# Designing a nanobody against thioredoxin

A methionine, paired with a second one in a loop of thioredoxin, marks the site considered here. Around it lie a helix bearing both greasy and polar side chains and a glycine-rich loop leading into the cysteine pair typical of this redox protein. All structures and binding outcomes below are computed, not measured.

Target sequence: MRIEILGTGCPKCKKLEENAVKAVEELEHVEVVKVEDMDKILSYGVMMTPALAIDGKVVSSGKVADVEEIEKLIERAKKWGRGRN

Starting nanobody: QVQLVESGGGLVQAGGSLTLSCVASGRTDSIYAMGWFRQAPGKEREFVAAIKWSDGTTNYADSVKGRFTISRDDAKNTVYLQMNSLKPEETAVYYCAALDLYKVGGYSENEYYWGQGTQVTVSS

The predicted pose of the binder on its target:
């Protein structure tokens, strides 16, 4: 599972990254990476940063999701991934 | 500063079409992208479509691909959203947005500008 922090390095983007790292702290096989290239960010359909994507799908944008919210988004992504062929 | 004015909203039957327009004015020379978001009652604002100003590259939400088309007229600083095959669940206030992106002191800076919104109501 790959969690992408979409943002241009602003303080809100850093806070979102911190929250994501905490949310995955006890999980296995989950990586958190930053995406700071605005052309790439726009290709995700994001015009409001910070944003969070899980396995290439944007699940939050324009806000700093807290640790609990990110944990819920991760659980939804696991369920969504099992529902695809 | 950038000001955005939307138009084209209204009432339409399901399966119908509408075209939204958004005119940008003020200091528009550093706009990176323009686009559309929407917010239905009781829901968070969601992305619909965006167009990169320099080359016209477009991006769409999965829920609208194939039905909505974003375009621009750079001479008029105007972006359009053609909405076809409209569904009742697409009833929302539609907001124009602009992203102004520039560098200051080694960081990229960005500014977000929003219109006032235009109501789109799709009846069944």

Residues are numbered sequentially along each chain, not by an antibody scheme. Substitutions are always in the binder, and each trial modifies the working design, the best so far.

## 1. Y107R and N110E

Both positions lie in CDR3, and the starting design has no dependable pose from which to read their contacts. According to the prediction, the variant binds better, and it becomes the working design.

Binder E110 hydrogen-bonds to target T8, including its backbone, and to T49, while resting against T8 and M38. R107 finds no lasting partner. A carboxylate suits these hydrogen-bond donors, making E110 the likelier contributor, though the substitutions are not tested separately.

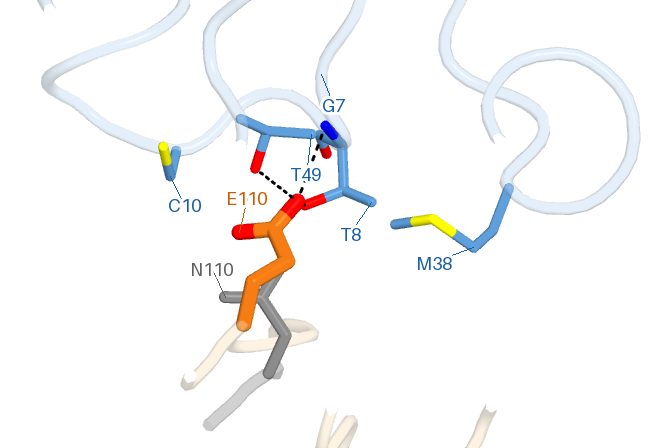
N110E near target T8, M38 and T49, with the old side chain gray, the new one orange and target residues blue. The close-ups each come from a single predicted structure, whose polar contacts are dashed; the discussion ignores those that don't recur across predictions.

## 2. A33E and Y112F

In CDR1, A33 lies against target L42. In CDR3, Y112 covers target M47, M48 and T49 and hydrogen-bonds to T49. The predicted effect on binding is strongly unfavorable, and neither substitution is kept.

The variant has no reliable pose. A charge beside leucine is plausibly costly, and phenylalanine lacks tyrosine's hydroxyl, but their shares are unknown.

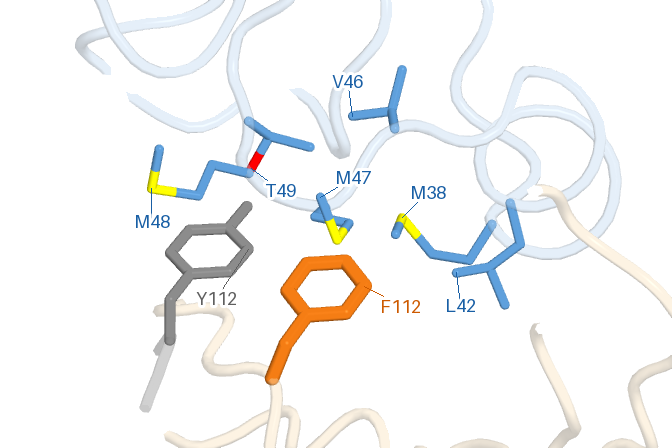
Y112F with target M47, M48 and T49.

## 3. A50P and Y112F

The same tyrosine change is paired with proline at CDR2 residue A50, which grazes target M47. After these substitutions, the binder is expected to lose affinity, so the working design stands.

Again no pose is trustworthy. Proline may distort its strand, and Y112F is still not isolated.

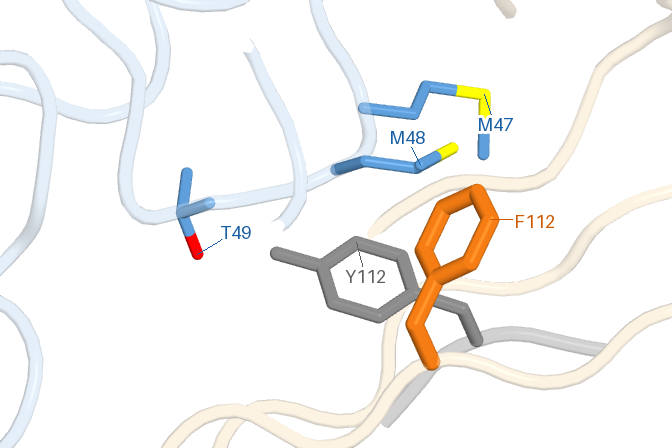
Y112F beside target M47, M48 and T49.

## 4. N59G and Y112G

This trial removes the side chains of N59 in CDR2, which leans on target S43, and Y112, which lies over target M47 to T49. In this model, the binder appears no better or worse at binding, and the pair is not adopted.

G59 has no stable contact, G112 only brushes target M47 and M48, and binder Y32 loses its bond to the backbone of target D39. New packing may compensate: binder A97 and L99 meet target M47, and E110 meets target T49. The tyrosine's hydrogen bonds thus seem dispensable here, so their loss alone hardly explains trials 2 and 3.

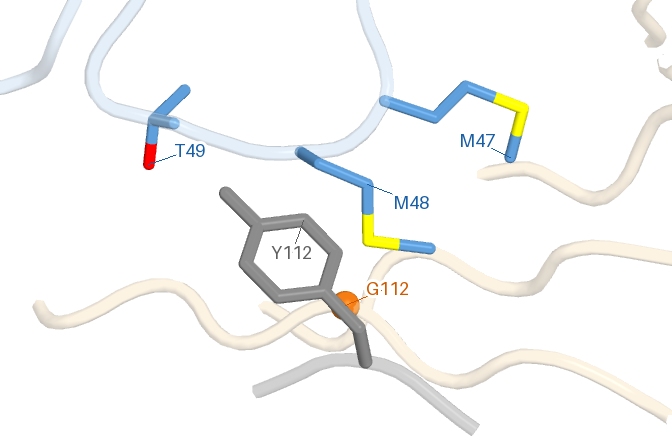
Y112G with target M47, M48 and T49.

## 5. Y32R, A50F and N59H

Y32 in CDR1 contacts target M38 and L42 and hydrogen-bonds to D39. A50 skims target M47, and N59 rests on target S43. The prediction has this variant binding better, and all three substitutions carry forward.

F50 spreads across target L42, G45, V46 and M47. H59 bonds to the backbone of target L42 and lies against S43 and G45, while R32 retains only target M38. Binder K52 and S54 gain hydrogen bonds to target S43 and D39, respectively. Binder A33 reaches target M47, and binder F47 leaves target G45. An aromatic ring covering a nonpolar patch is an attractive explanation, but the credit belongs to the set.

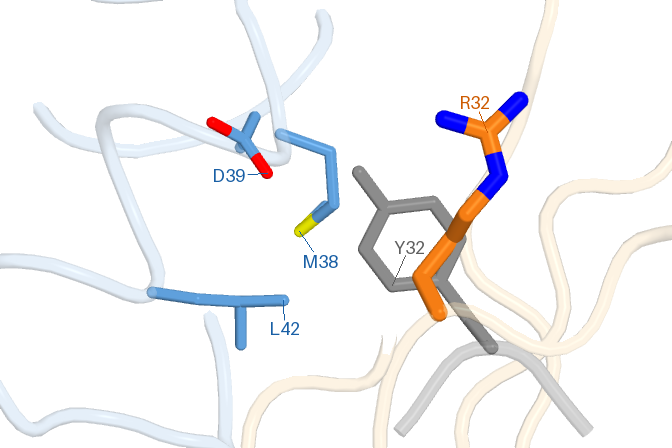
Y32R near target M38, D39 and L42.

## 6. F50A, H59N and L99V

Two reversions take away the rings facing target L42 to M47, while L99, a CDR3 contact with target M38, is shortened. The computed effect is highly unfavorable for binding, and the set is dropped.

No clear pose remains, probably because packing thins at several places at once.

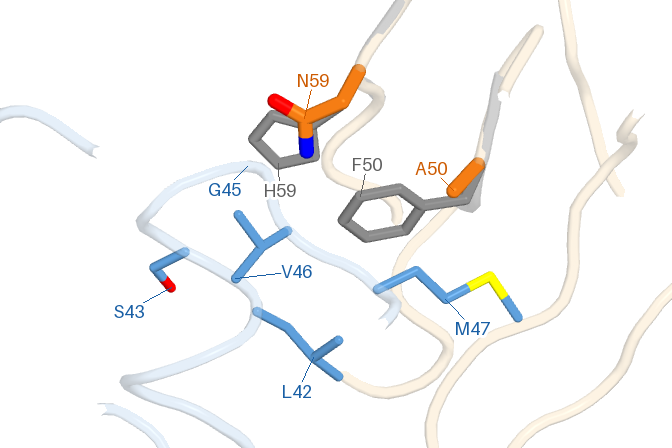
H59N and F50A overlaid on the earlier pose, with target L42, S43, G45, V46 and M47.

## 7. K52G and R107I

K52 in CDR2 forms a salt bridge with target D39, bonds to S43 and contacts L42. R107 sits near the like charge of target K14. After this pair, a large loss in affinity is predicted, and both original residues stay.

The pose becomes uncertain. Any relief of repulsion seems outweighed, perhaps by losing lysine's charge and long hydrocarbon stem.

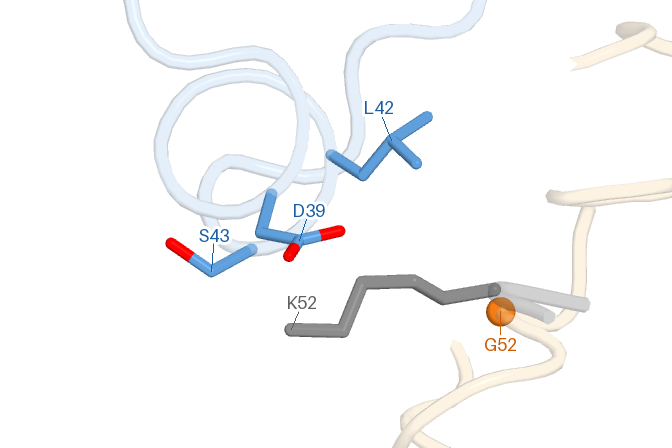
K52G with target D39, L42 and S43.

## 8. R32H, L99M and Y112A

R32 and L99 both touch target M38. Y112 now rests on target M48 and hydrogen-bonds to M47 and T49. In this model, the substitutions leave the binder much worse at binding, and none is kept.

There is no dependable pose. Since an earlier design tolerates glycine at 112, the changes around target M38 may matter, or the tyrosine may count for more in this background.

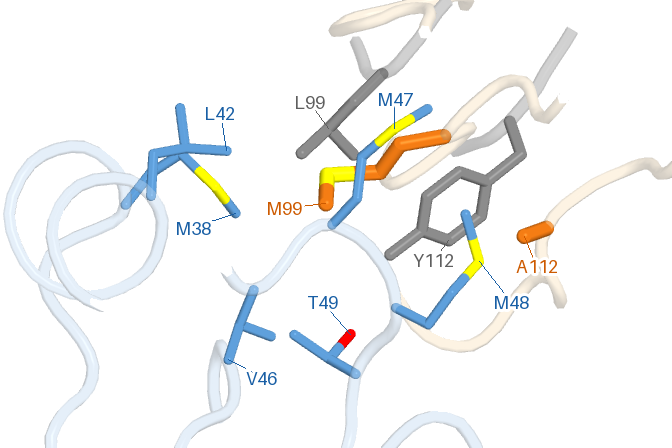
L99M and Y112A with target M38, M47, M48 and T49.

## 9. F50Y and L99G

The ring covering target L42 to M47 gains a hydroxyl, and the leucine against target M38 loses its side chain. According to the prediction, the variant binds far worse, so it is set aside.

It does not settle into a pose. The hydroxyl may lack a partner, and glycine may both uncover the methionine and loosen CDR3.

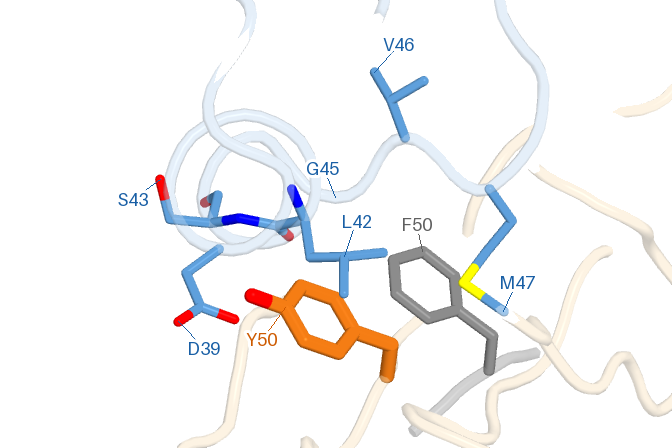
F50Y with target L42, G45, V46 and M47.

## 10. G35R, F50L and S54F

G35 in CDR1 lightly touches target M47, F50 covers the patch around it, and S54 in CDR2 hydrogen-bonds to target D39. The modelled effect on binding is severely unfavorable, and the working design is unchanged.

No convincing pose emerges. Arginine could crowd the methionine, leucine offers less flat surface, and phenylalanine cannot replace serine's hydrogen bond.

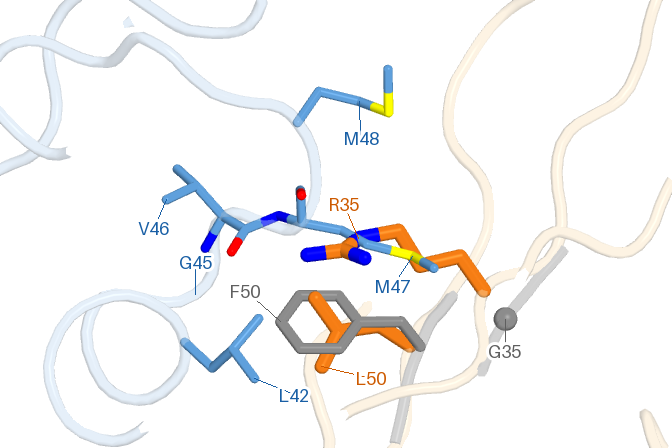
F50L and G35R overlaid on the earlier pose, with target L42 and G45 to M48.

## 11. G35L and A97P

G35 and CDR3 residue A97 are small, and both just reach target M47. With these substitutions, affinity is expected to fall sharply, and both are discarded.

The pose is unresolved. Leucine suits methionine chemically but may not fit here, and proline may disturb the base of CDR3.

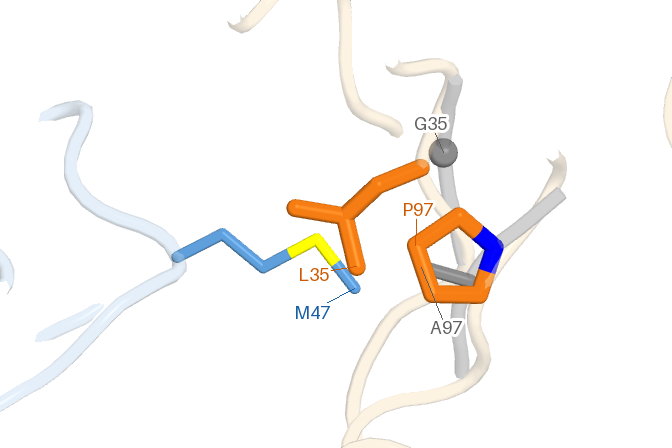
G35L and A97P overlaid on the earlier pose, with target M47.

## 12. M34L, H59T and A98E

M34 in CDR1 and A98 in CDR3 have glancing contact with target M47, while H59 bonds to the backbone of target L42. The model suggests a much poorer binder, and the set is not retained.

No pose is reliable. Threonine may be too short to replace histidine, though the other changes could also unsettle the binder.

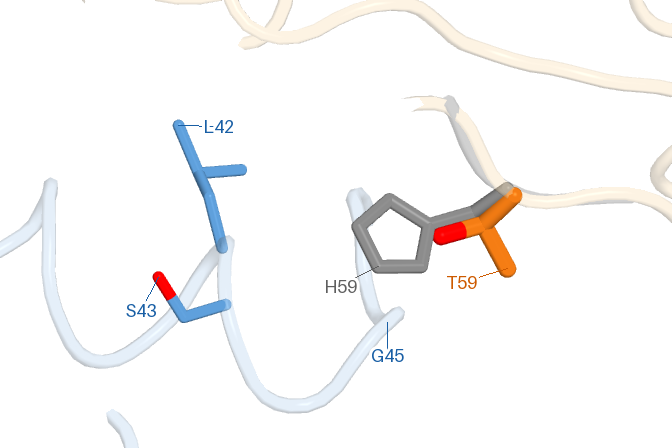
H59T overlaid on the earlier pose, with target L42, S43 and G45.

## 13. A33L, H59F and A98G

A33 sits against target L42 and M47, H59 against target L42, S43 and G45, and A98 at the edge of target M47. The prediction is for far weaker binding, so none carries forward.

The variant lacks a clear pose. Phenylalanine keeps a ring at 59 but cannot donate histidine's hydrogen bond, and leucine may overfill position 33.

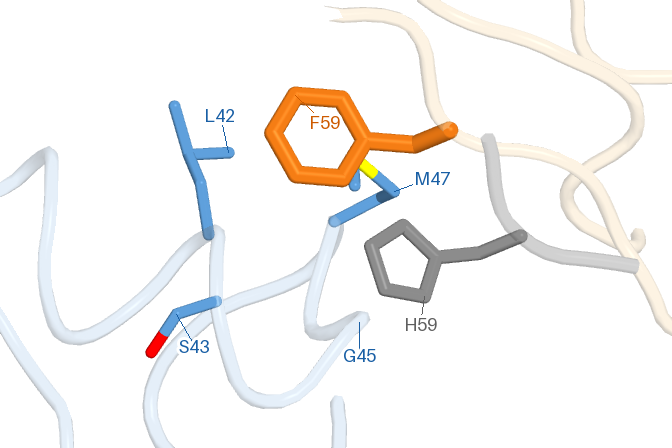
H59F with target L42, S43, G45 and M47.

## 14. A98Y and Y102L

Within CDR3, A98 grazes target M47 and Y102 has no consistent target contact. The predicted effect is favorable for binding, and this variant becomes the working design.

Y98 still only grazes, and L102 stays out of contact. Binder A97 settles against target M47, while K52 loses its bond to target S43. These contacts do not readily explain the gain, which may come from the shape of CDR3.

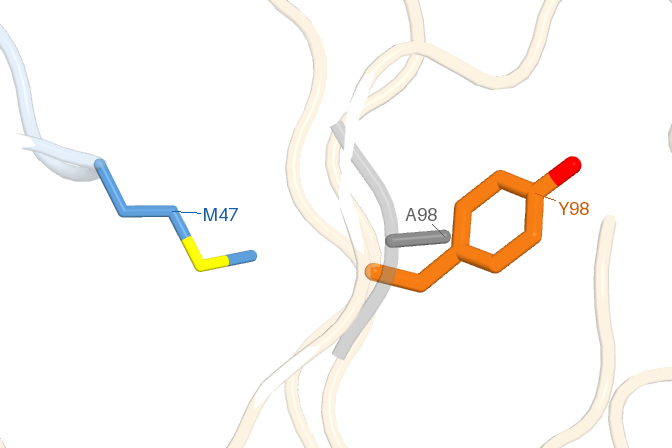
A98Y near target M47.

## 15. Y98R and S108R

Y98 skims target M47, and S108 in CDR3 hydrogen-bonds through its backbone to target T8. After these substitutions, predicted affinity is about level with the working design, which stays in place.

R98 also skims target M47, and R108 keeps only a faint contact with target T8. Neither the ring nor that hydrogen bond appears essential.

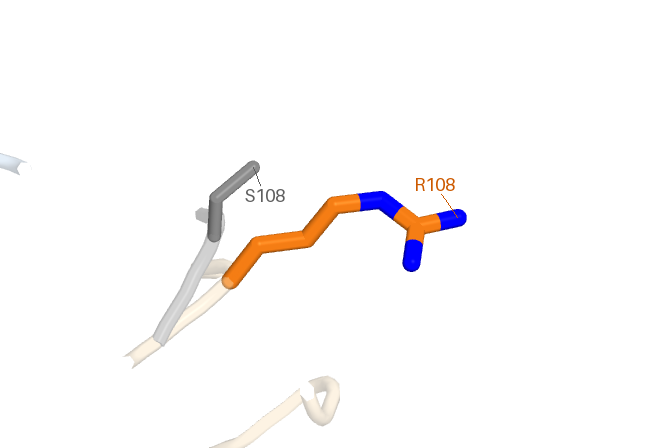
S108R, with no target residue near enough to be drawn.

## 16. G35S and S108G

G35, beside target M47, gains a small polar side chain, and S108, beside target T8, loses one. In this model, binding appears far worse, and the pair is rejected.

No firm pose results. Every replacement of G35 accompanies a large predicted loss, suggesting tight space, although none is tested alone. Glycine at 108 might also make the loop too flexible.

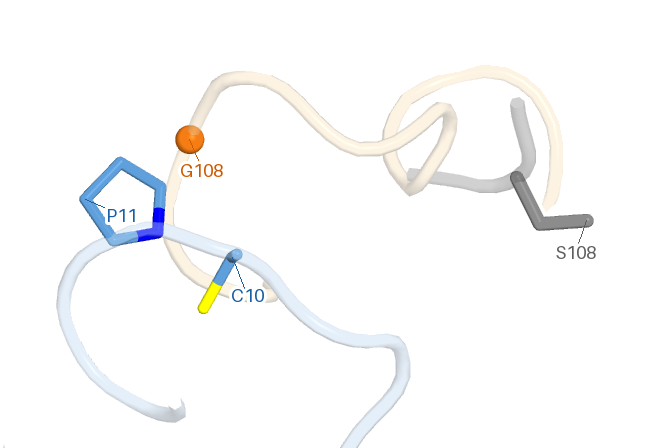
S108G overlaid on the earlier pose, with target C10 and P11.

## 17. F50A and E110D

F50 covers target L42, G45, V46 and M47, while E110 bridges target T8 and T49. According to the prediction, the variant binds much worse, and neither substitution is adopted.

The pose shifts. A50 barely reaches target L42 and M47, and D110 holds no stable contact. Binder F37 leaves target M48, S54 releases target D39, and H59 trades packing on target G45 for L42, as binder F47 moves onto target G45. Aspartate keeps the charge but probably lacks the reach, and the missing ring likely adds to the cost.

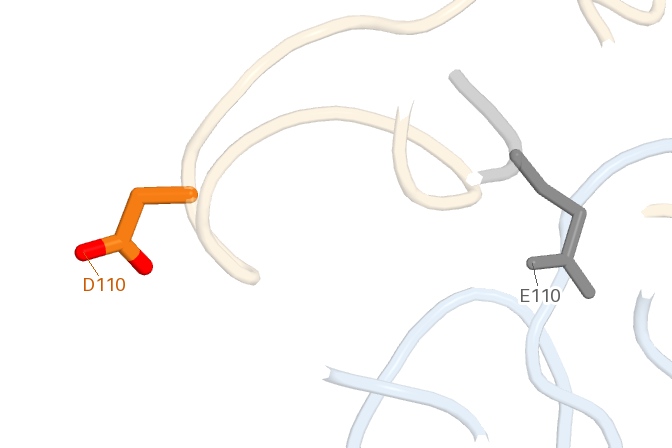
E110D, with the old binder overlaid on the new pose and no target residue within drawing range.

## 18. A33E, L99M and Y112V

A33 touches target L42 and M47, L99 touches target M38, and Y112 runs along target M47 to T49. The computed effect on binding is strongly unfavorable, and the set is dropped.

No credible pose is found. As in trial 2, a carboxylate against nonpolar residues is a plausible cause, but it is not isolated.

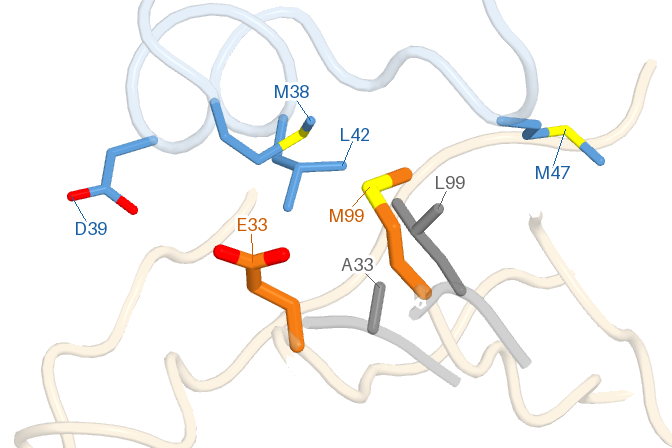
A33E and L99M with target M38, D39, L42 and M47.

## The resulting design

The best design overall comes from trial 14 and carries Y32R, A50F, N59H, A98Y, Y102L, Y107R and N110E. It is predicted to bind far better than the start, with moderate confidence in the interface.

Final nanobody: QVQLVESGGGLVQAGGSLTLSCVASGRTDSIRAMGWFRQAPGKEREFVAFIKWSDGTTHYADSVKGRFTISRDDAKNTVYLQMNSLKPEETAVYYCAYLDLLKVGGRSEEEYYWGQGTQVTVSS

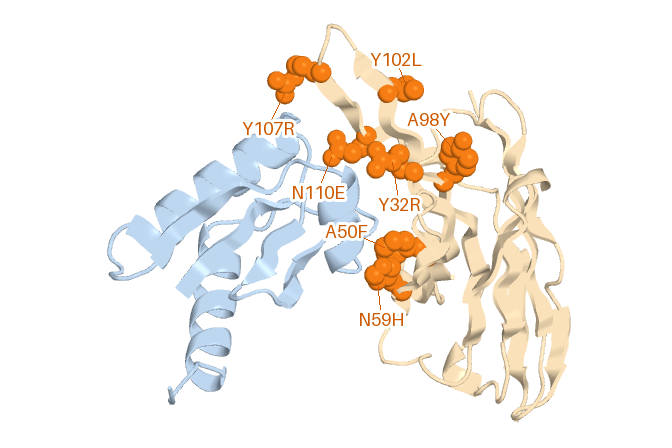
The whole final complex, with the target pale blue, the binder pale orange and side chains that differ from the start as orange spheres.

## What the target wants

The predictions favor nonpolar cover for the target's methionines and L42. Binder F50 spans target L42 to M47, with small residues at binder positions 33, 35 and 97 apparently leaving room for target M47. Framework F37 and W114 join Y112 against target M48, while binder L99, L101 and R32 meet target M38.

Around this core, they favor polar side chains with the right reach: glutamate at 110 for target T8 and T49, lysine at 52 and serine at 54 for target D39, and histidine at 59 for the end of the helix around target S43. Positions 98 and 108 accept arginine together, and Y112 can be removed in one earlier background.

They disfavor charge or bulk at 33, any side chain tried at 35, proline at 50 or 97, replacing F50, K52, H59 or L99, and shortening E110. Because every trial combines substitutions, each of these preferences remains an inference.